User: The target is an HTH gntR-type domain-containing protein from Bacillaceae, possibly just one domain. How does this 84-residue minibinder sit on it?

Target: MNVKVNRKSKIPYYQQLTQQLLLSITTGNLKKGDHLPSIRQLAAQTNLNLHTVHKSYKELQKKGIITIKPHSRAVVSVDSSKAKTISLQQLSMSVEQILIEAYLLGIKEGQLEEMFQESLRKYYTES

Starting binder: DEEEEIAEELDELKDSLFEELFDIVEELEGEEEDEEEEGEEEERDFKIPNIFDEVFDEVAEDKDMNLEELDEITIKKTIKKLSQ

In silico complex, binder last:
């Protein structure tokens, strides 16, 4: 499992870790029933603080994505289909937050569409 | 005669017990914090594991101790040392 945190991103490290773990389940790199590394192991592997890894695991637990039982390591509780559904729901909520902020700033629909298309060209360009 | 099988079970218990301890420590120190200072290393990332490892290894040497006693004593002693 390769987790890479972008230290120059404005996204908090624990959120980056959470997103990458959820994506690993969605793509099948982590399967339902797989054990996650302990927080000490993952913190060492990623050079993240114990608090950061712990916070990410707690978030995943709250969302039902992993289960943490006494005397055992965290285990993946959802299959890739469920993980994809959760990921799309979270993406939808993020889009709504962006739209709310754009609306409050007075950004018009056409301007917002242009901003979105420019961003798409950065990530979805086929040239 | 404590062999590799028992040692592996103790290592797995040690890792899971550490996570239980860390849950307790985080609750005692407060809720999850904002990530404004996430890039800064904390001395806690070394102190807590080191003290826990020392206590766990010491308590686990008592061959008359069952797993529930190991868990309870290890957590209590570790928290006591962390508060000093």
């Amino acid at each position: 499992m390769n987790v890479k945190v972008n230290r120059k991103s404005k996204i908090p490290y624990y959120q980056q870790l959470t997103q990458q773990l959820l994506l690993s389940i969605t793509t099948g790199n982590l399967k339902k029933g797989d054990h996650l590394p302990s927080i000490r192991q993952l913190a060492a592997q990623t050079n993240l603080n114990l608090h950061t890894v712990h916070k990410s695991y707690k978030e995943l637990q709250k969302k039902g994505i992993i289960t943490i039982k006494p005397h055992s390591r965290a285990v993946v509780s959802v299959d890739s289909s469920k993980a994809k559904t959760i990921s799309l729901q979270q993406l939808s909520m993020s889009v709504e937050q962006i739209l709310i902020e754009a609306y409050l700033l007075g950004i018009k629909e056409g301007q917002l569409e242009e901003m979105f298309q420019e961003s798409l060209r950065k990530y979805y360009t086929e040239s | 005669d404590e062999e590799e099988e028992i040692a592996e079970e103790l290592d797995e218990l040690k890792d899971s017990l550490f996570e239980e301890l860390f849950d307790i420590v985080e609750e005692l120190e407060g809720e999850e914090e904002d990530e404004e200072e996430e890039g800064e290393e904390e001395e806690r990332d070394f102190k807590i594991p080191n003290i826990f490892d020392e206590v766990f290894d010491e308590v686990a040497e008592d061959k008359d101790m069952n797993l529930e006693e190991l868990d309870e004593i290890t957590i209590k002693k570790t928290i006591k040392k962390l508060s000093q």

Expert: Every structure and ranking here is a prediction, with no affinity measurements behind it. The binder's first helix lays Phe18 and Phe22 against target Ile39 and Leu50, and Leu13 and Ser16 against target His71. From its second helix, Asp45 hydrogen-bonds to the target's Leu50 backbone, and Asp53 pairs with target Arg40.

User: What does F22G/E35V/E41F/E42D do to the binder? Phe22 contacts target Ile39, Leu50, His51 and His54, Glu35 pairs with target Lys55, and Glu41 and Glu42 graze target Asn49.

Expert: It ranks far worse than the start, which remains the incumbent, and has no reliable pose. Glycine removes a ring and loosens helices, a plausible cause among these edits.

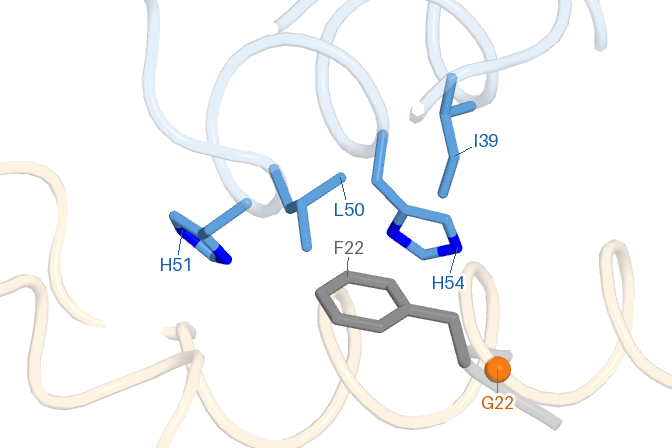
F22G is overlaid on the starting pose by target Ile39, Leu50, His51 and His54, with old side chains gray, new ones orange and target residues blue. These views use one predicted model apiece and draw its polar contacts as dashes; a bond that most other predictions lack is treated as absent in the text.

User: And F18L/D23T/E26L/L70I? Phe18 meets target Ile39, Arg40 and Leu50; Asp23 and Glu26 hydrogen-bond to target His54 and His51, respectively; Leu70 has no steady partner.

Expert: This variant ranks worse. Its placement is uncertain, so no contact explains the drop.

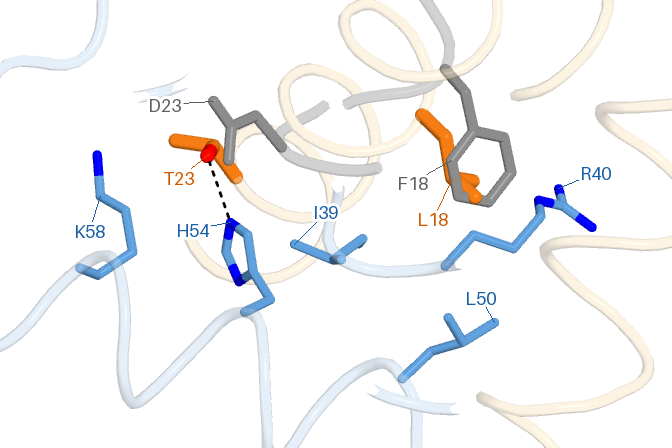
F18L and D23T appear with target Ile39, Arg40, Leu50 and His54.

User: What about E35D/E41D, shortening the acids beside target Lys55 and Asn49?

Expert: The ranking holds about level. Asp35 only brushes target Pro12, Asp41 has no lasting contact, and binder Asp45 and Pro49 stop packing on target Leu50. The Lys55 salt bridge seems dispensable.

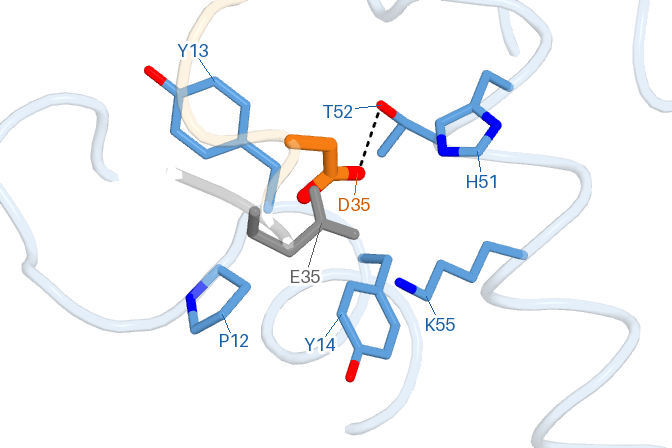
E35D is shown near target Pro12 and Lys55.

User: Consider F22G/E33Y/G39I/D45M. Besides Phe22, it changes Glu33, grazing target His51 and Lys55; Gly39, without steady contact; and Asp45, on target Asn49 and Leu50.

Expert: It ranks far worse, with no dependable placement. Gly22 is again suspect, though methionine also cannot reproduce aspartate's hydrogen bonding.

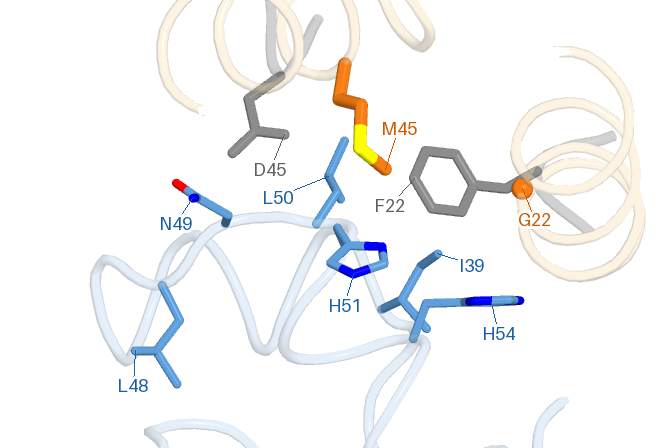
D45M and F22G are overlaid on the starting pose near target Asn49, Leu50 and His54.

User: How does D45T/F52L fare? Asp45 bonds to the target's Leu50 backbone, while Phe52 skims target Arg40.

Expert: Far worse, and the pose is unresolved. Phe52 might support the binder's own fold, but this pair cannot separate the causes.

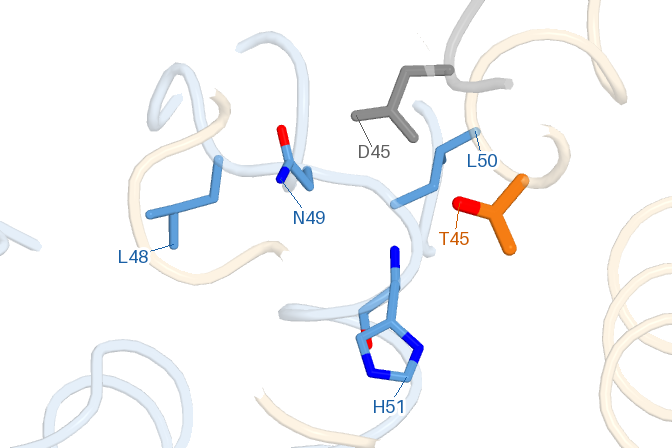
D45T is overlaid on the starting pose beside target Asn49, Leu50 and His51.

User: Take E12L/E19H/D23T/E61K. Glu19 touches target Ser38 and bonds to the Ile39 backbone, Asp23 bonds to target His54, and Glu12 and Glu61 lack steady partners.

Expert: This ranks far better and becomes the incumbent. Leu12 lies against target Ser72 and Arg73, and His19 against target Ile39, Tyr57 and Ile68. Thr23 keeps a His54 bond and adds packing, while Lys61 stays unengaged. Binder Ser16 gains bonds to the target's His71 and Ser72 backbone, and binder Leu67 reaches His71. Replacing acids with groups that cover nonpolar surface probably helps, though the credit is shared.

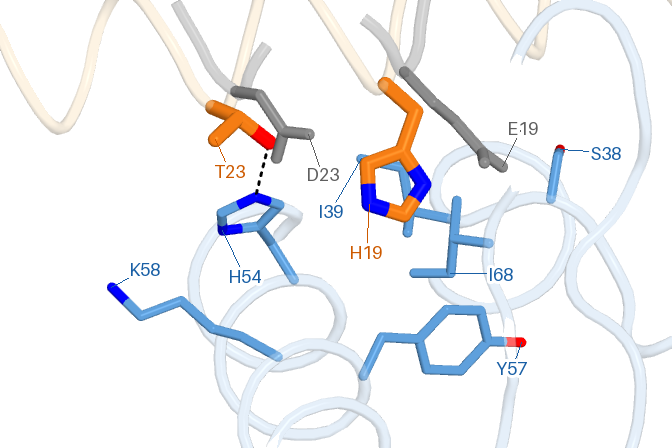
E19H and D23T are drawn with target Ile39, His54, Tyr57 and Ile68.

User: From there, H19F/E42A? His19 occupies that target Ile39, Tyr57 and Ile68 patch; Glu42 now lacks steady contact.

Expert: The pair ranks better and is carried forward. Phe19 keeps those neighbors and adds target His54 and Lys58, whereas Ala42 merely grazes target Asn49. A less polar ring likely suits the patch, although the edit is not isolated.

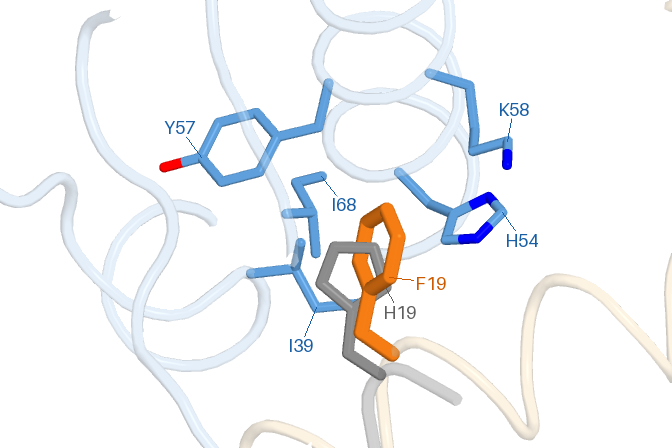
H19F appears among target Ile39, His54, Tyr57, Lys58 and Ile68.

User: What of F19W/F22I/E36D/L67M? Phe19 fills that patch, Phe22 meets target Leu50, His51 and His54, Glu36 skims target Tyr13, Tyr14 and Thr52, and Leu67 rests on target His71.

Expert: That ranks worse. Trp19 keeps the same partners, but Ile22 trades Leu50 and His51 for target Ile39, Asp36 disengages, and Met67 hardly reaches His71. Thinner packing or isoleucine's poorer fit in helices could be responsible.

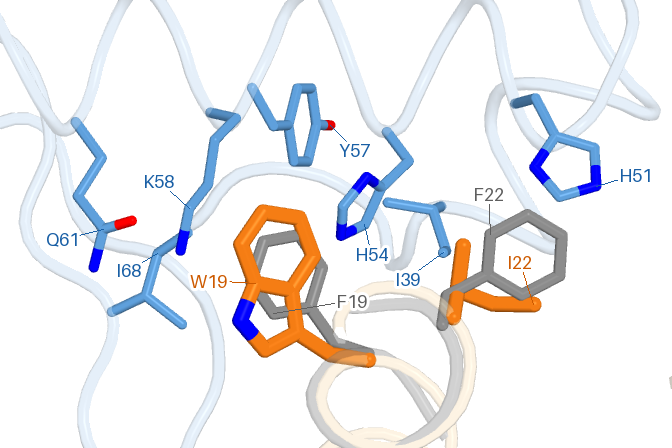
F19W and F22I are shown with target Ile39, His54 and Tyr57.

User: And L12I/D53K? Leu12 touches target His71, Ser72 and Arg73; Asp53 pairs with target Arg40.

Expert: The variant ranks far worse and finds no trustworthy pose. Lysine facing Arg40 would turn attraction into repulsion, though Ile12 may contribute.

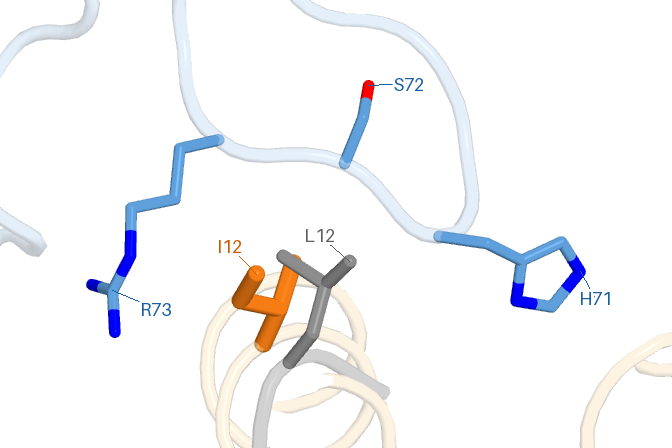
L12I is drawn beside target His71, Ser72 and Arg73.

User: How about F22L/E41A? Phe22 sits on target Leu50, His51 and His54, with Glu41 brushing target Asn49.

Expert: The ranking barely moves, so the incumbent stays. Leu22 contacts target Ile39 and His54, Ala41 still brushes Asn49, and binder Arg44 reaches His51. Position 22 apparently needs no ring.

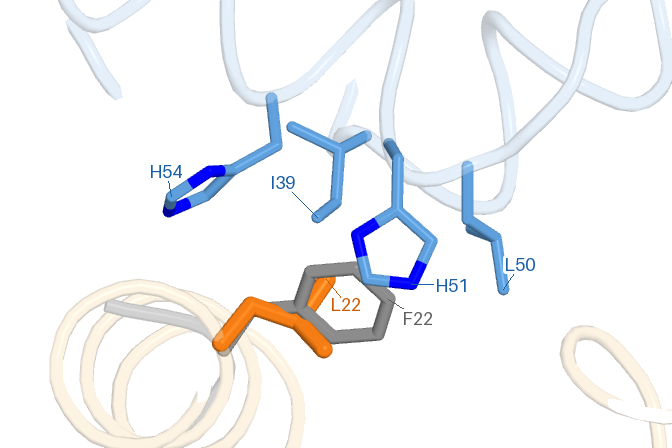
F22L appears with target Ile39, Leu50, His51 and His54.

User: What about F22L/P49A, also replacing the proline resting on target Leu50?

Expert: It ranks better, giving a new incumbent. Leu22 packs only on target His54, and Ala49 grazes target Arg40 and Leu50. Binder Glu41 and Asp45 now engage target His51, Asp45 also bonding to its backbone. Since F22L was neutral alongside E41A, removing proline may be what lets the second helix settle.

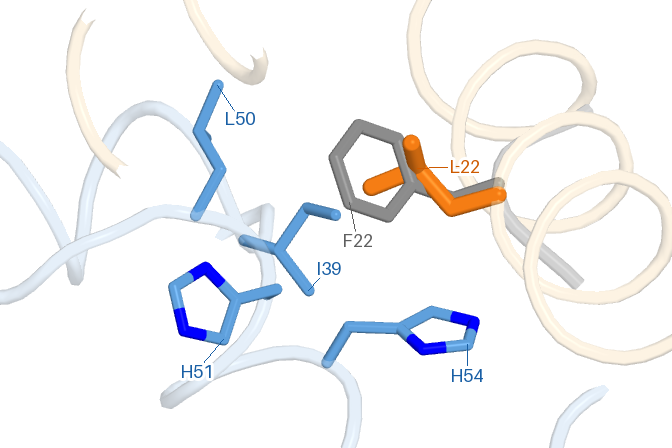
F22L is shown beside target Leu50, His51 and His54.

User: Then E26M/E38D/E41Q/L67R? Glu26 skims target His54 and Glu38 skims target Arg7, Tyr13 and Asn49; Glu41 and Leu67 lean on target His51 and His71, respectively.

Expert: It ranks about the same. Met26 packs against His51 and His54, Asp38 grazes Asn49, and Gln41 and Arg67 keep their partners. Binder Asp71 stops packing on target His71, so gains and losses may cancel.

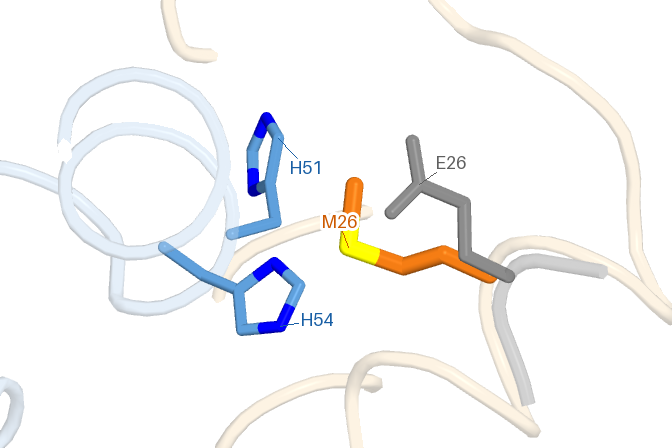
E26M is drawn with target His51 and His54.

User: And L13M/D15T/F18Y/F52L? Leu13 touches target His71, Asp15 meets target Ser38 and pairs with Arg40, Phe18 covers target Ile39, Arg40 and Leu50, and Phe52 skims Arg40.

Expert: This ranks far worse, without a credible pose. Thr15 cannot form the salt bridge and Tyr18 brings a hydroxyl to largely greasy surroundings, but F52L also recurs from an earlier steep drop.

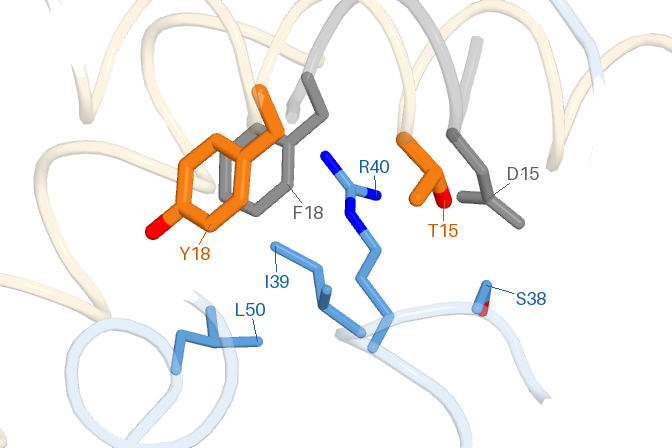
F18Y and D15T appear near target Ser38, Ile39, Arg40 and Leu50.

User: What does F18L/E68D do? It shrinks that same ring and shortens an acid with no steady partner.

Expert: The rank is essentially unchanged. Leu18 only brushes target Arg40 and Leu50, and Asp68 grazes target His71. Binder Leu22 picks up Leu50, perhaps compensating.

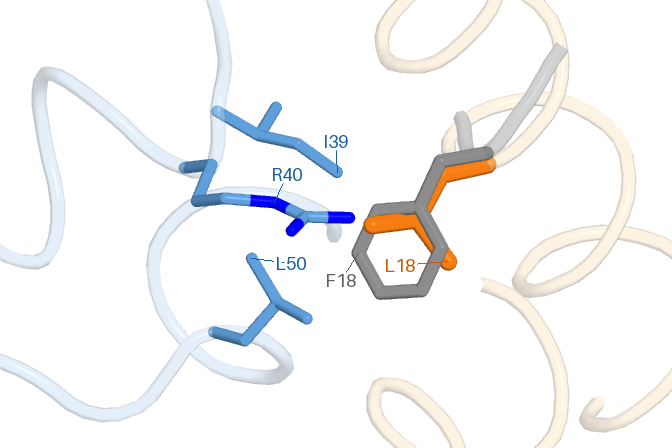
F18L is shown with target Ile39, Arg40 and Leu50.

User: How does L13A/D45T compare? Leu13 touches target His71; Asp45 packs and hydrogen-bonds at target Leu50 and His51.

Expert: About even. Ala13 still meets His71, and Thr45 keeps the packing without the bonds. That casts suspicion on F52L in the earlier D45T pair, although the surrounding design differs.

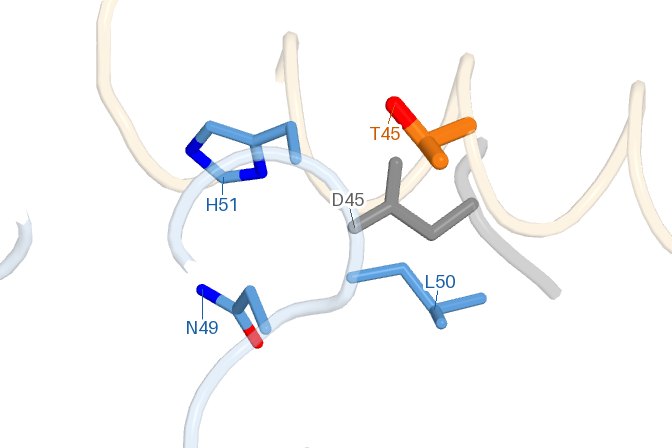
D45T is drawn beside target Asn49, Leu50 and His51.

User: And E2P/E68D, where neither glutamate steadily touches the target?

Expert: It ranks much the same. Neither replacement makes steady contact, which probably explains the indifference.

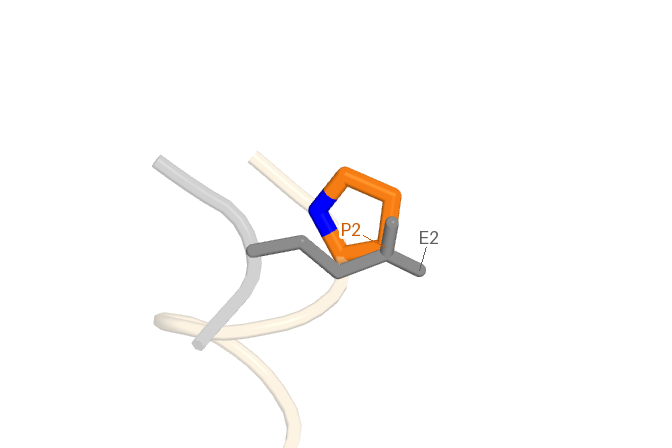
E2P is shown with no target residue close enough to draw.

User: What about F19K/L22S? Phe19 spans target Ile39, His54, Tyr57, Lys58 and Ile68, and Leu22 rests on His54.

Expert: The ranking is far worse. The binder adopts a different pose, with neither new residue holding the target. Polar side chains likely cannot replace this hydrophobic anchor.

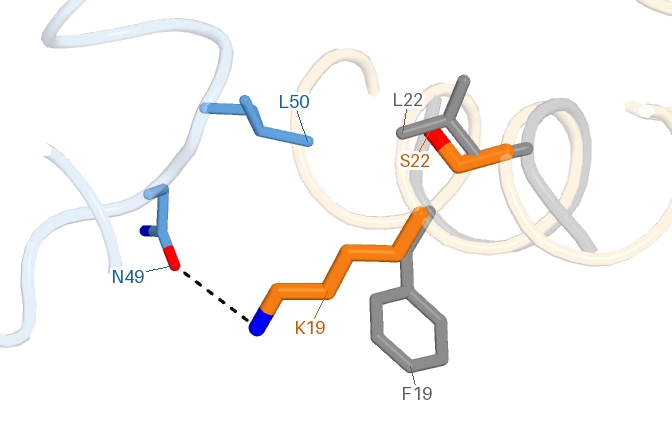
F19K and L22S appear on superimposed binders with target Asn49 and Leu50.

User: And L13A/E68D, trimming the leucine on target His71 and the unengaged glutamate?

Expert: There is no appreciable change in rank. Both new residues graze His71, and binder Leu12 loses target Ser72, suggesting this edge has slack.

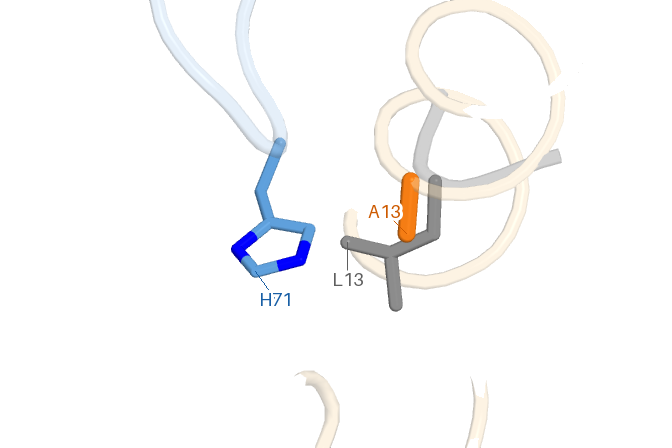
L13A is drawn beside target His71.

User: Which design comes out best, and what does this target want?

Expert: The incumbent carrying E12L/E19F/F22L/D23T/E42A/P49A/E61K ranks far better than the start, with a confidently predicted interface.

Final binder: DEEEEIAEELDLLKDSLFFELLTIVEELEGEEEDEEEEGEEAERDFKIANIFDEVFDEVAKDKDMNLEELDEITIKKTIKKLSQ

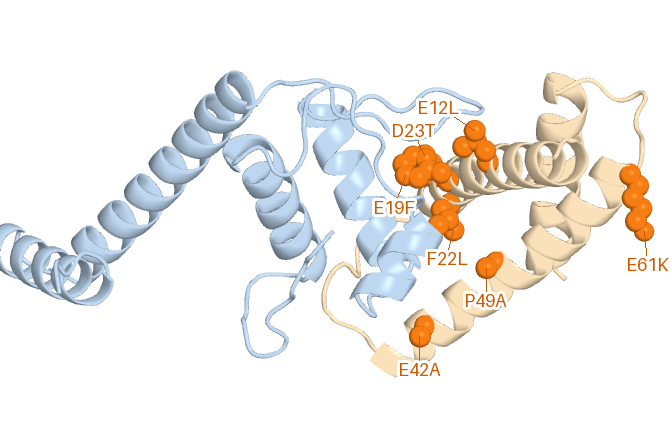
The final complex shows the target in pale blue, the binder in pale orange and the changed side chains as orange spheres.

The predictions favor a hydrophobic face on the binder's first helix: Phe19 against target Ile39, Tyr57 and Ile68, Leu22 and hydrogen-bonding Thr23 at target His54, and Leu12 by target Ser72 and Arg73. Position 18 takes phenylalanine or, in the improved design, leucine. They also favor keeping binder Asp15 and Asp53 facing target Arg40, Ser16 bonded to the target's His71 backbone, and alanine over proline at binder position 49. Binder Asp45 engages target Leu50 and His51, though threonine can serve.

Because the edits came in groups, the warnings are inferences: avoid glycine or serine at binder position 22, lysine at 19 or 53, and replacing Phe52 with leucine.